Interviewer: The target is a DUF6883 domain-containing protein from Rubrobacteraceae.

Target sequence: MSTPGNPKPLPPAGWFASGEIDRRKFDEYLLSPTHPEGKHKLRLWESIFGIGVGNGARLEQLIRNQVGGGVVSERAPREDTRRFGVLIEDFEGPSGRGPVLTAWASDHGDYRELKPRLVTALPVVK

Starting minibinder: MLSPEERDRKLDEIERVLEERFGDPELAAFVWHYGRQSPFEGLTKDELRERIVRQLEASGQTDKVEAVKEVFEEQ

Designer: All structures here are modelled, and each verdict on binding is predicted from the modelled interface rather than measured.

Interviewer: The first trial is Q55E/A58E/Q61A. Binder Q55 hydrogen-bonds to the target backbone at P123 and V125, and both it and A58 rest against V125. Binder Q61 touches target H40 and hydrogen-bonds to K41. Tell me plainly whether this helps or harms.

Designer: It harms predicted binding badly, so the start remains the baseline. No reliable pose emerges, leaving no contacts to explain the loss. Two acids beside a nonpolar valine may be costly.

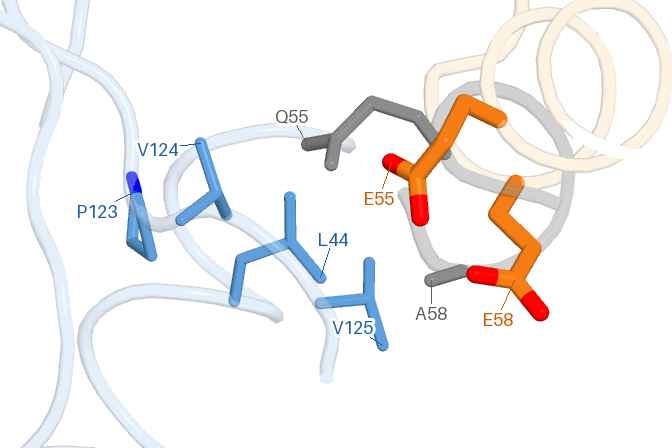
Q55E and A58E near target P123 and V125, with old side chains gray, new ones orange and target residues blue. Each close-up shows one of several predicted models, with close polar atoms joined by dashes; only those that persist from model to model count as bonds in the text.

Interviewer: Binder E26 forms a salt bridge with target K25, lies against Y29, V119 and T120, and hydrogen-bonds to T120. Binder A58 touches target V125, and binder K64 pairs with target E37. Should we expect E26Y/A58I/K64R to improve things?

Designer: No, expect a decline. The isoleucine adds target L44 and the arginine keeps the salt bridge, but the tyrosine retains only target V119. Nearby, binder D24 loses its bonds to target Y29 and K41. The polar losses probably outweigh the added packing.

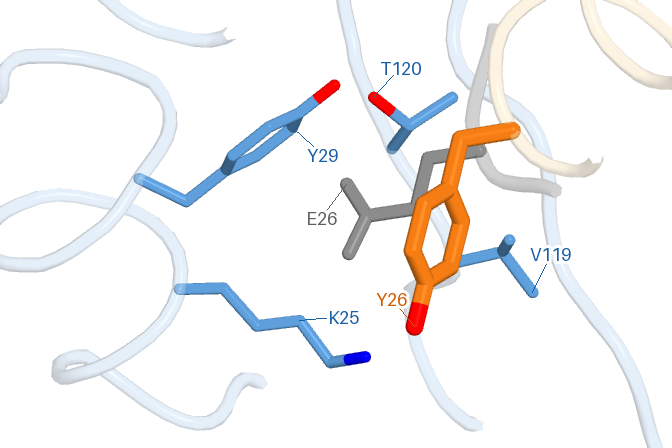
E26Y beside target K25, Y29, V119 and T120.

Interviewer: What's E19D/D24M/E26I likely to do? Those binder acids pair with target R78, K41 and K25, respectively.

Designer: Likely diminish binding, by the prediction. The new aspartate pairs with target R75 and R78 and the isoleucine meets T120 and L122, but the methionine finds no lasting partner. The pose shifts, and binder D12 and E15 lose salt bridges, so the original acids may help position the binder.

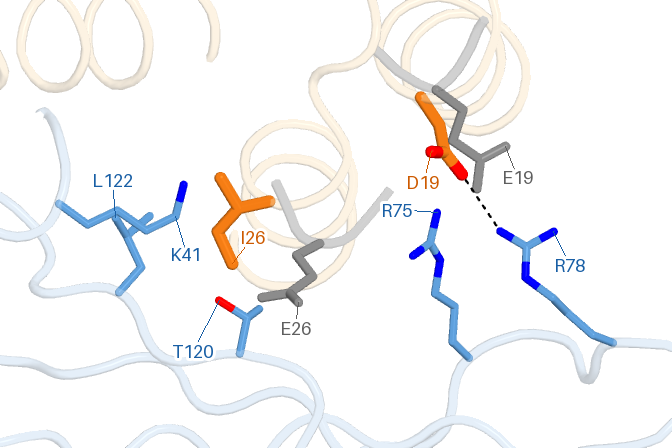
E26I and E19D with target R75, R78, T120 and L122, the old binder overlaid on the new pose.

Interviewer: E26K/F30L changes the partner of target K25 and a helix 2 ring resting on target L101 and L122. Does it help or harm?

Designer: It harms predicted binding greatly. The leucine keeps the ring's partners and adds target T120 and A121, while the lysine holds only T120. Reversing the charge near target K25 is a plausible cause, though neither mutation is tested alone.

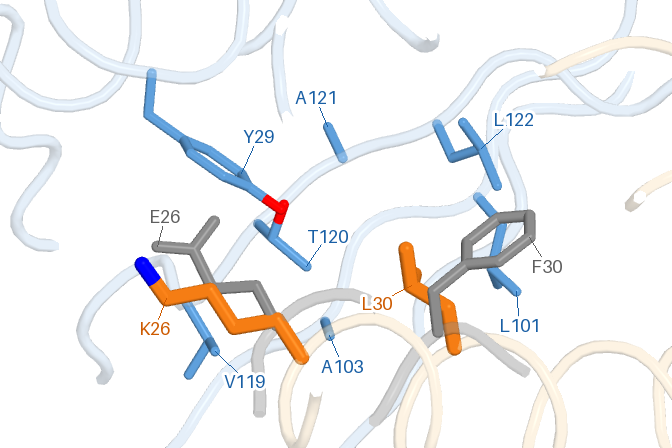
F30L and E26K against target L101, T120, A121 and L122.

Interviewer: In helix 1, binder E15 pairs with target R75, R78 and R83, and binder E19 with R78. Binder E26 has target K25. Would E15D/E19W/E26Q be an improvement?

Designer: No, expect weaker binding. The shorter aspartate keeps target R75 and R78 but misses R83, and neither tryptophan nor glutamine makes a stable contact. Giving up charge pairs with these basic residues probably accounts for it.

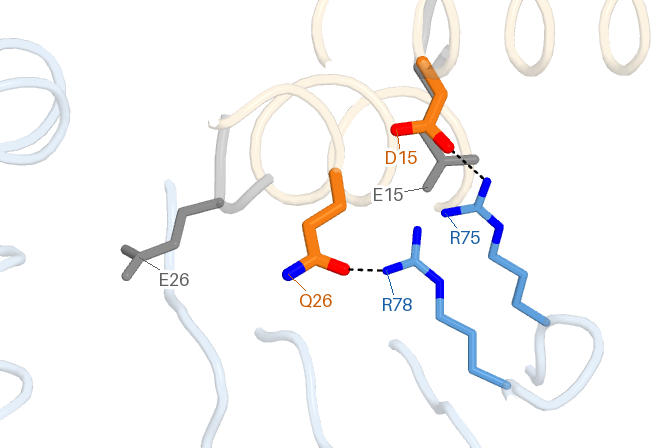
E26Q and E15D with target R75 and R78, the old binder overlaid on the new pose.

Interviewer: Binder G60, in a loop, only grazes target H40 and R43, and K64, in binder helix 4, pairs with target E37. What should G60K/K64S do?

Designer: Diminish predicted binding. The new lysine lies against target H40 and R43, bringing two positive charges together, and the serine gives up the salt bridge. Either could hurt, as could the contacts lost by neighbouring binder S59 and Q61.

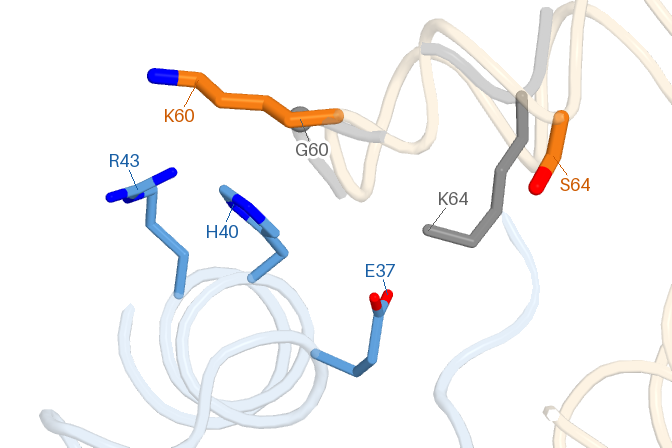
G60K and K64S near target E37, H40 and R43.

Interviewer: E26D/A58L/Q61E alters residues that contact target K25, V125 and K41, respectively. Plainly, help or harm?

Designer: Neither, really, in the prediction, so the baseline stays. The aspartate keeps only target V119, and the leucine still touches V125. The glutamate forms a salt bridge with target K41, though close to acidic E37. Gains and losses may cancel.

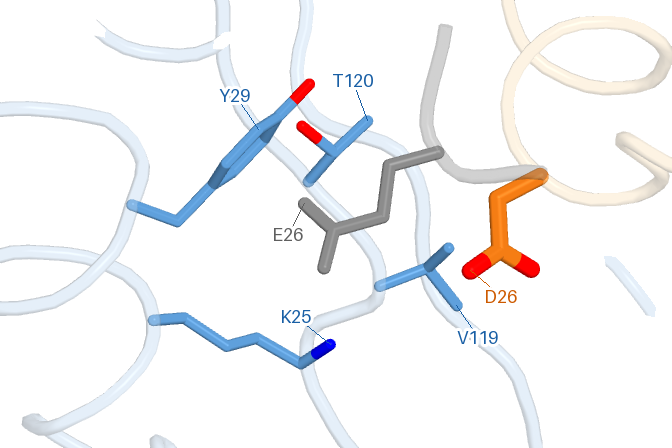
E26D beside target K25, Y29, V119 and T120.

Interviewer: Binder Q55, in helix 3, bonds to the target backbone at P123 and V125, and binder Q61 to target K41. If we introduced Q55E/Q61T, should the binder improve?

Designer: No, expect a steep decline. The glutamate touches target V124 and V125 but keeps only the V125 hydrogen bond, and the threonine hardly reaches E37 or K41. Unlike glutamine, a glutamate side chain cannot donate a hydrogen bond to a backbone carbonyl. That may matter, although both Q55E variants also change binder position 61.

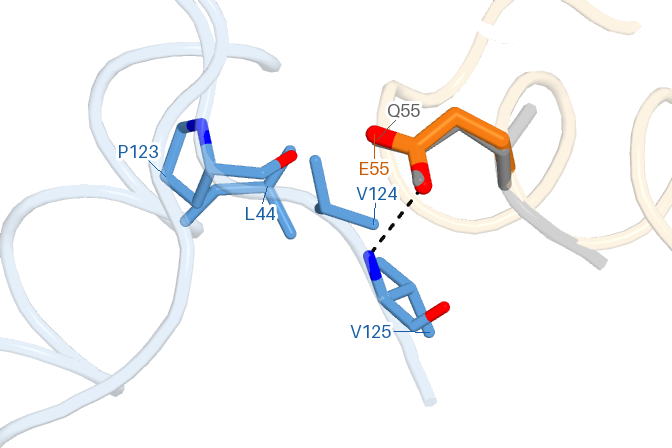
Q55E beside target L44, P123, V124 and V125.

Interviewer: What's E19D/A29K/F30L likely to do? Binder E19 pairs with target R78, binder A29 skims target A103 and V119, and binder F30 sits on target L101 and L122.

Designer: Likely reduce modelled binding. The aspartate loses its partner, and the lysine only brushes target R75 and V119. The leucine adds target A103 and T120, yet the design still falls behind, perhaps because binder E15 also lets go of target R83.

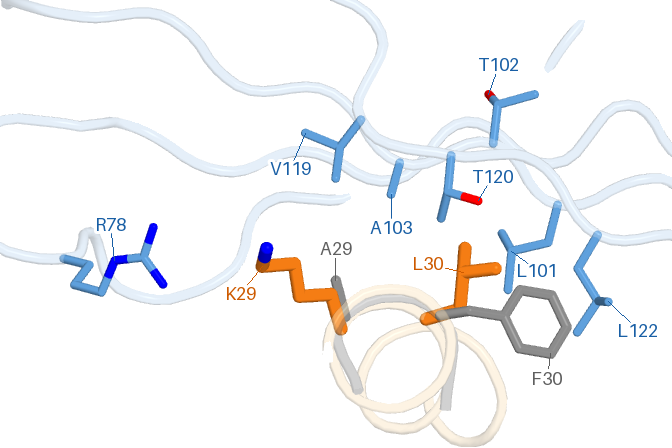
F30L and A29K with target L101, A103, V119, T120 and L122.

Interviewer: Along helix 2, binder E26 pairs with target K25, binder H33 nestles against target R75, F84, G85 and L101, and binder Y34 touches target V124. Does E26A/H33T/Y34F help or harm?

Designer: It harms predicted binding. The phenylalanine keeps target V124, but the threonine reaches only G85 and L101, and the alanine touches Y29 and T120 without polar bonds. I suspect those two smaller side chains.

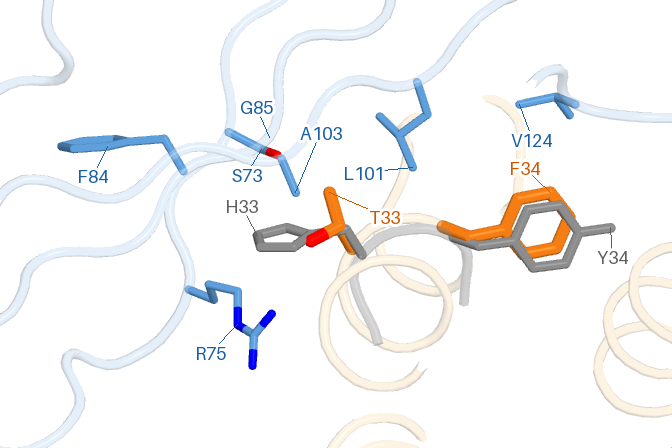
H33T and Y34F with target R75, F84, G85, L101 and V124.

Interviewer: E15W/E26Y/Y34W replaces the partners of the target's arginine cluster, K25 and V124. Should we expect improvement?

Designer: No, expect a large decline. Binder W15 lies on target R75 and R78, the tyrosine on target Y29, V119 and T120, and binder W34 on target V124. Aromatic packing seems a poor substitute for the salt bridges lost.

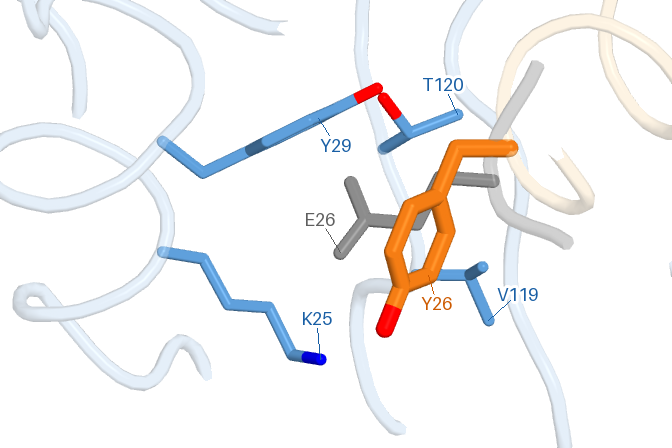
E26Y with target K25, Y29, V119 and T120.

Interviewer: And what would E15M/Y34D do? Again, the old residues meet the target's arginines and V124.

Designer: Likely diminish predicted binding sharply. The methionine touches only target R75, which loses its salt bridge to binder D12, and the aspartate scarcely meets target L101 or V124. This removes charge from a basic patch and adds it to a greasy one, probably a mismatch at both.

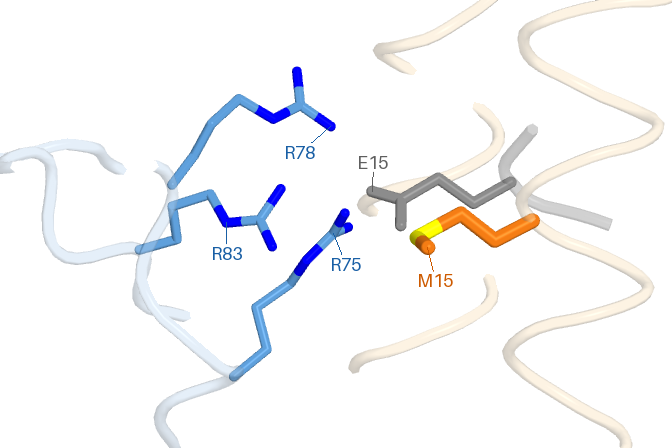
E15M beside target R75, R78 and R83.

Interviewer: Binder D24 bonds to target Y29 and K41, while binder E26 and Y34 meet target K25 and V124. Tell me whether D24A/E26K/Y34A helps or harms.

Designer: It harms, according to the prediction. Both alanines make only glancing contact. The lysine packs where the glutamate did, but near the like charge of target K25. Repulsion and lost contacts could both contribute.

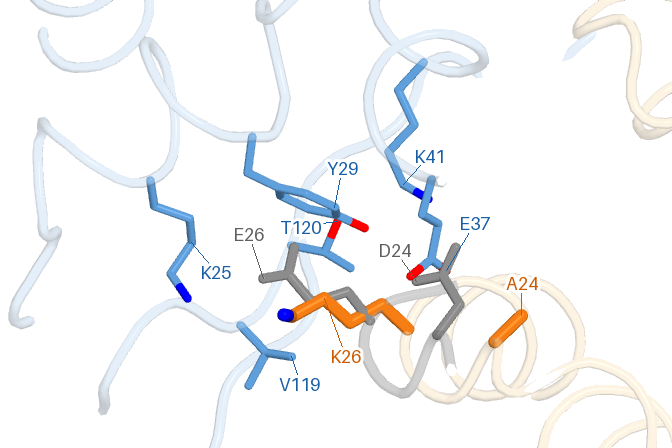
E26K and D24A near target K25, Y29, E37 and K41.

Interviewer: Binder Q37, in a loop, just reaches target L87 and L101. Binder S59, in helix 3, touches target H40 and L44 and makes a backbone hydrogen bond to H40. Should Q37M/S59L improve the binder?

Designer: Yes, improvement is expected, and this becomes the baseline. The methionine settles against target L87 and V124, and the leucine against L44 and L122. Binder Q61 gains a hydrogen bond to target E37, while binder D24 loses its bonds to target Y29 and K41. Covering nonpolar surface probably pays, though neither mutation can claim the credit alone.

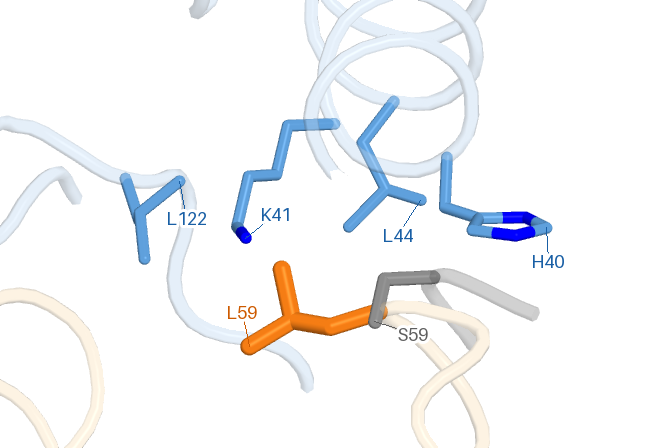
S59L among target H40, K41, L44 and L122.

Interviewer: Binder F30 now touches target L101, L122 and V124, binder R36 has no stable partner, and binder R54 bonds to the backbone of target K126. What's F30Y/R36N/R54H likely to do?

Designer: Likely enhance predicted binding, and all three carry forward. The tyrosine stays on target L101 and L122 and adds a hydrogen bond to the P123 backbone, which binder Q55 releases. The histidine keeps the bond to target K126 and leans on it too, while the asparagine remains unengaged. A ring that both packs and bonds may explain part of the gain.

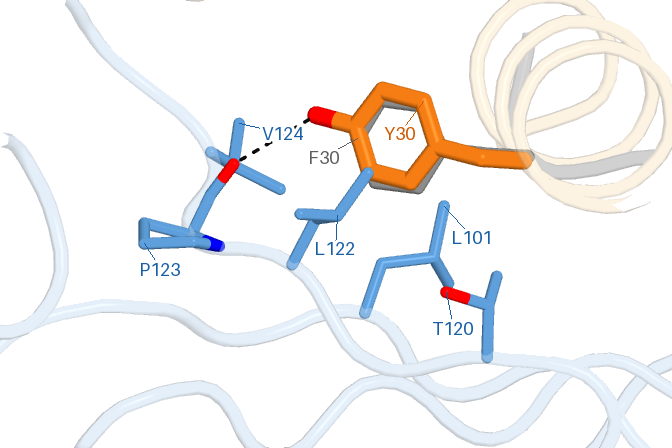
F30Y beside target L101, L122, P123 and V124.

Interviewer: In this baseline, binder Q61 only skims target E37, H40 and K41, and binder R51 and E74 make no lasting target contact. Does R51K/Q61E/E74R help or harm?

Designer: It helps predicted binding and becomes the baseline. The glutamate pairs with target K41 despite nearby E37, and the other two stay off the interface. Binder L59 gains a backbone hydrogen bond to target K41 but leaves L44. The salt bridge is the likeliest reason, although Q61E brought no net gain alongside E26D/A58L.

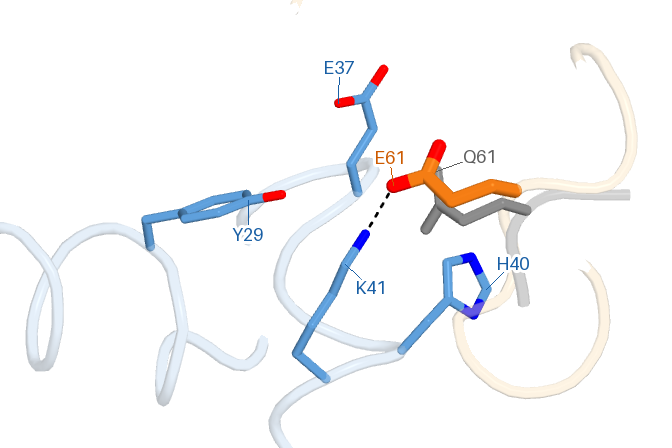
Q61E near target Y29, E37, H40 and K41.

Interviewer: Binder E19 and E61 pair with target R78 and K41, and binder L59 rests on target K41 and L122. Should we expect E19R/L59K/E61Q to do better?

Designer: No, expect a severe decline, so the baseline holds. The pose is too uncertain to read contacts from. Plausibly, removing two acids and adding two bases repels these basic parts of the target.

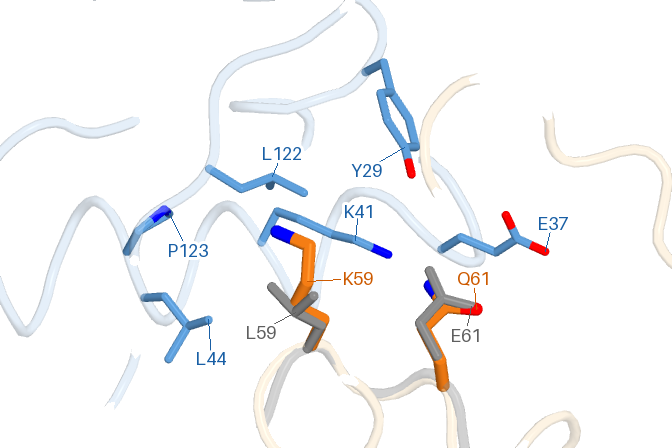
L59K and E61Q near target E37, K41, L44 and L122, the variant overlaid on the baseline pose.

Interviewer: Which design is best overall?

Designer: The one combining Q37M/S59L, F30Y/R36N/R54H and R51K/Q61E/E74R. It is predicted to bind far better than the start, with a confidently modelled interface.

Its sequence: MLSPEERDRKLDEIERVLEERFGDPELAAYVWHYGNMSPFEGLTKDELREKIVHQLEALGETDKVEAVKEVFERQ

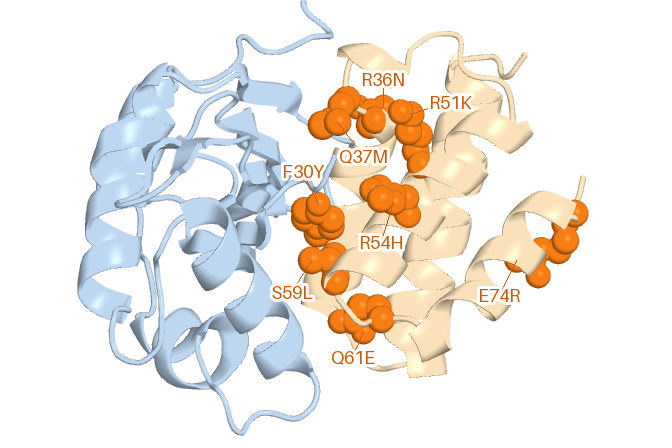
The final complex, with the target pale blue, the binder pale orange and side chains that differ from the start as orange spheres.

Interviewer: What does this target want from a binder?

Designer: Every trial combines mutations, so individual roles are inferred, but the predictions favor acids facing its basic residues. Binder E15 and E19 serve the target's R75, R78 and R83 cluster, and binder E26 and E61 pair with target K25 and K41. Conversely, binder K64 answers target E37.

On the nonpolar surface, they favor aromatic or hydrophobic side chains: binder Y30 on target L101 and L122, binder H33 on target F84, G85 and L101, and binder Y34, M37 and L59 on target V124, L87 and L122, respectively. They also favor hydrogen bonds from binder Y30, H54 and Q55 to the target backbone between P123 and K126.

They argue against stripping the acids from binder positions 15, 19 and 26, placing positive charge at 26, 59 or 60, shrinking 33 or 34, and putting an acid at 34 or 55, beside the target's valines.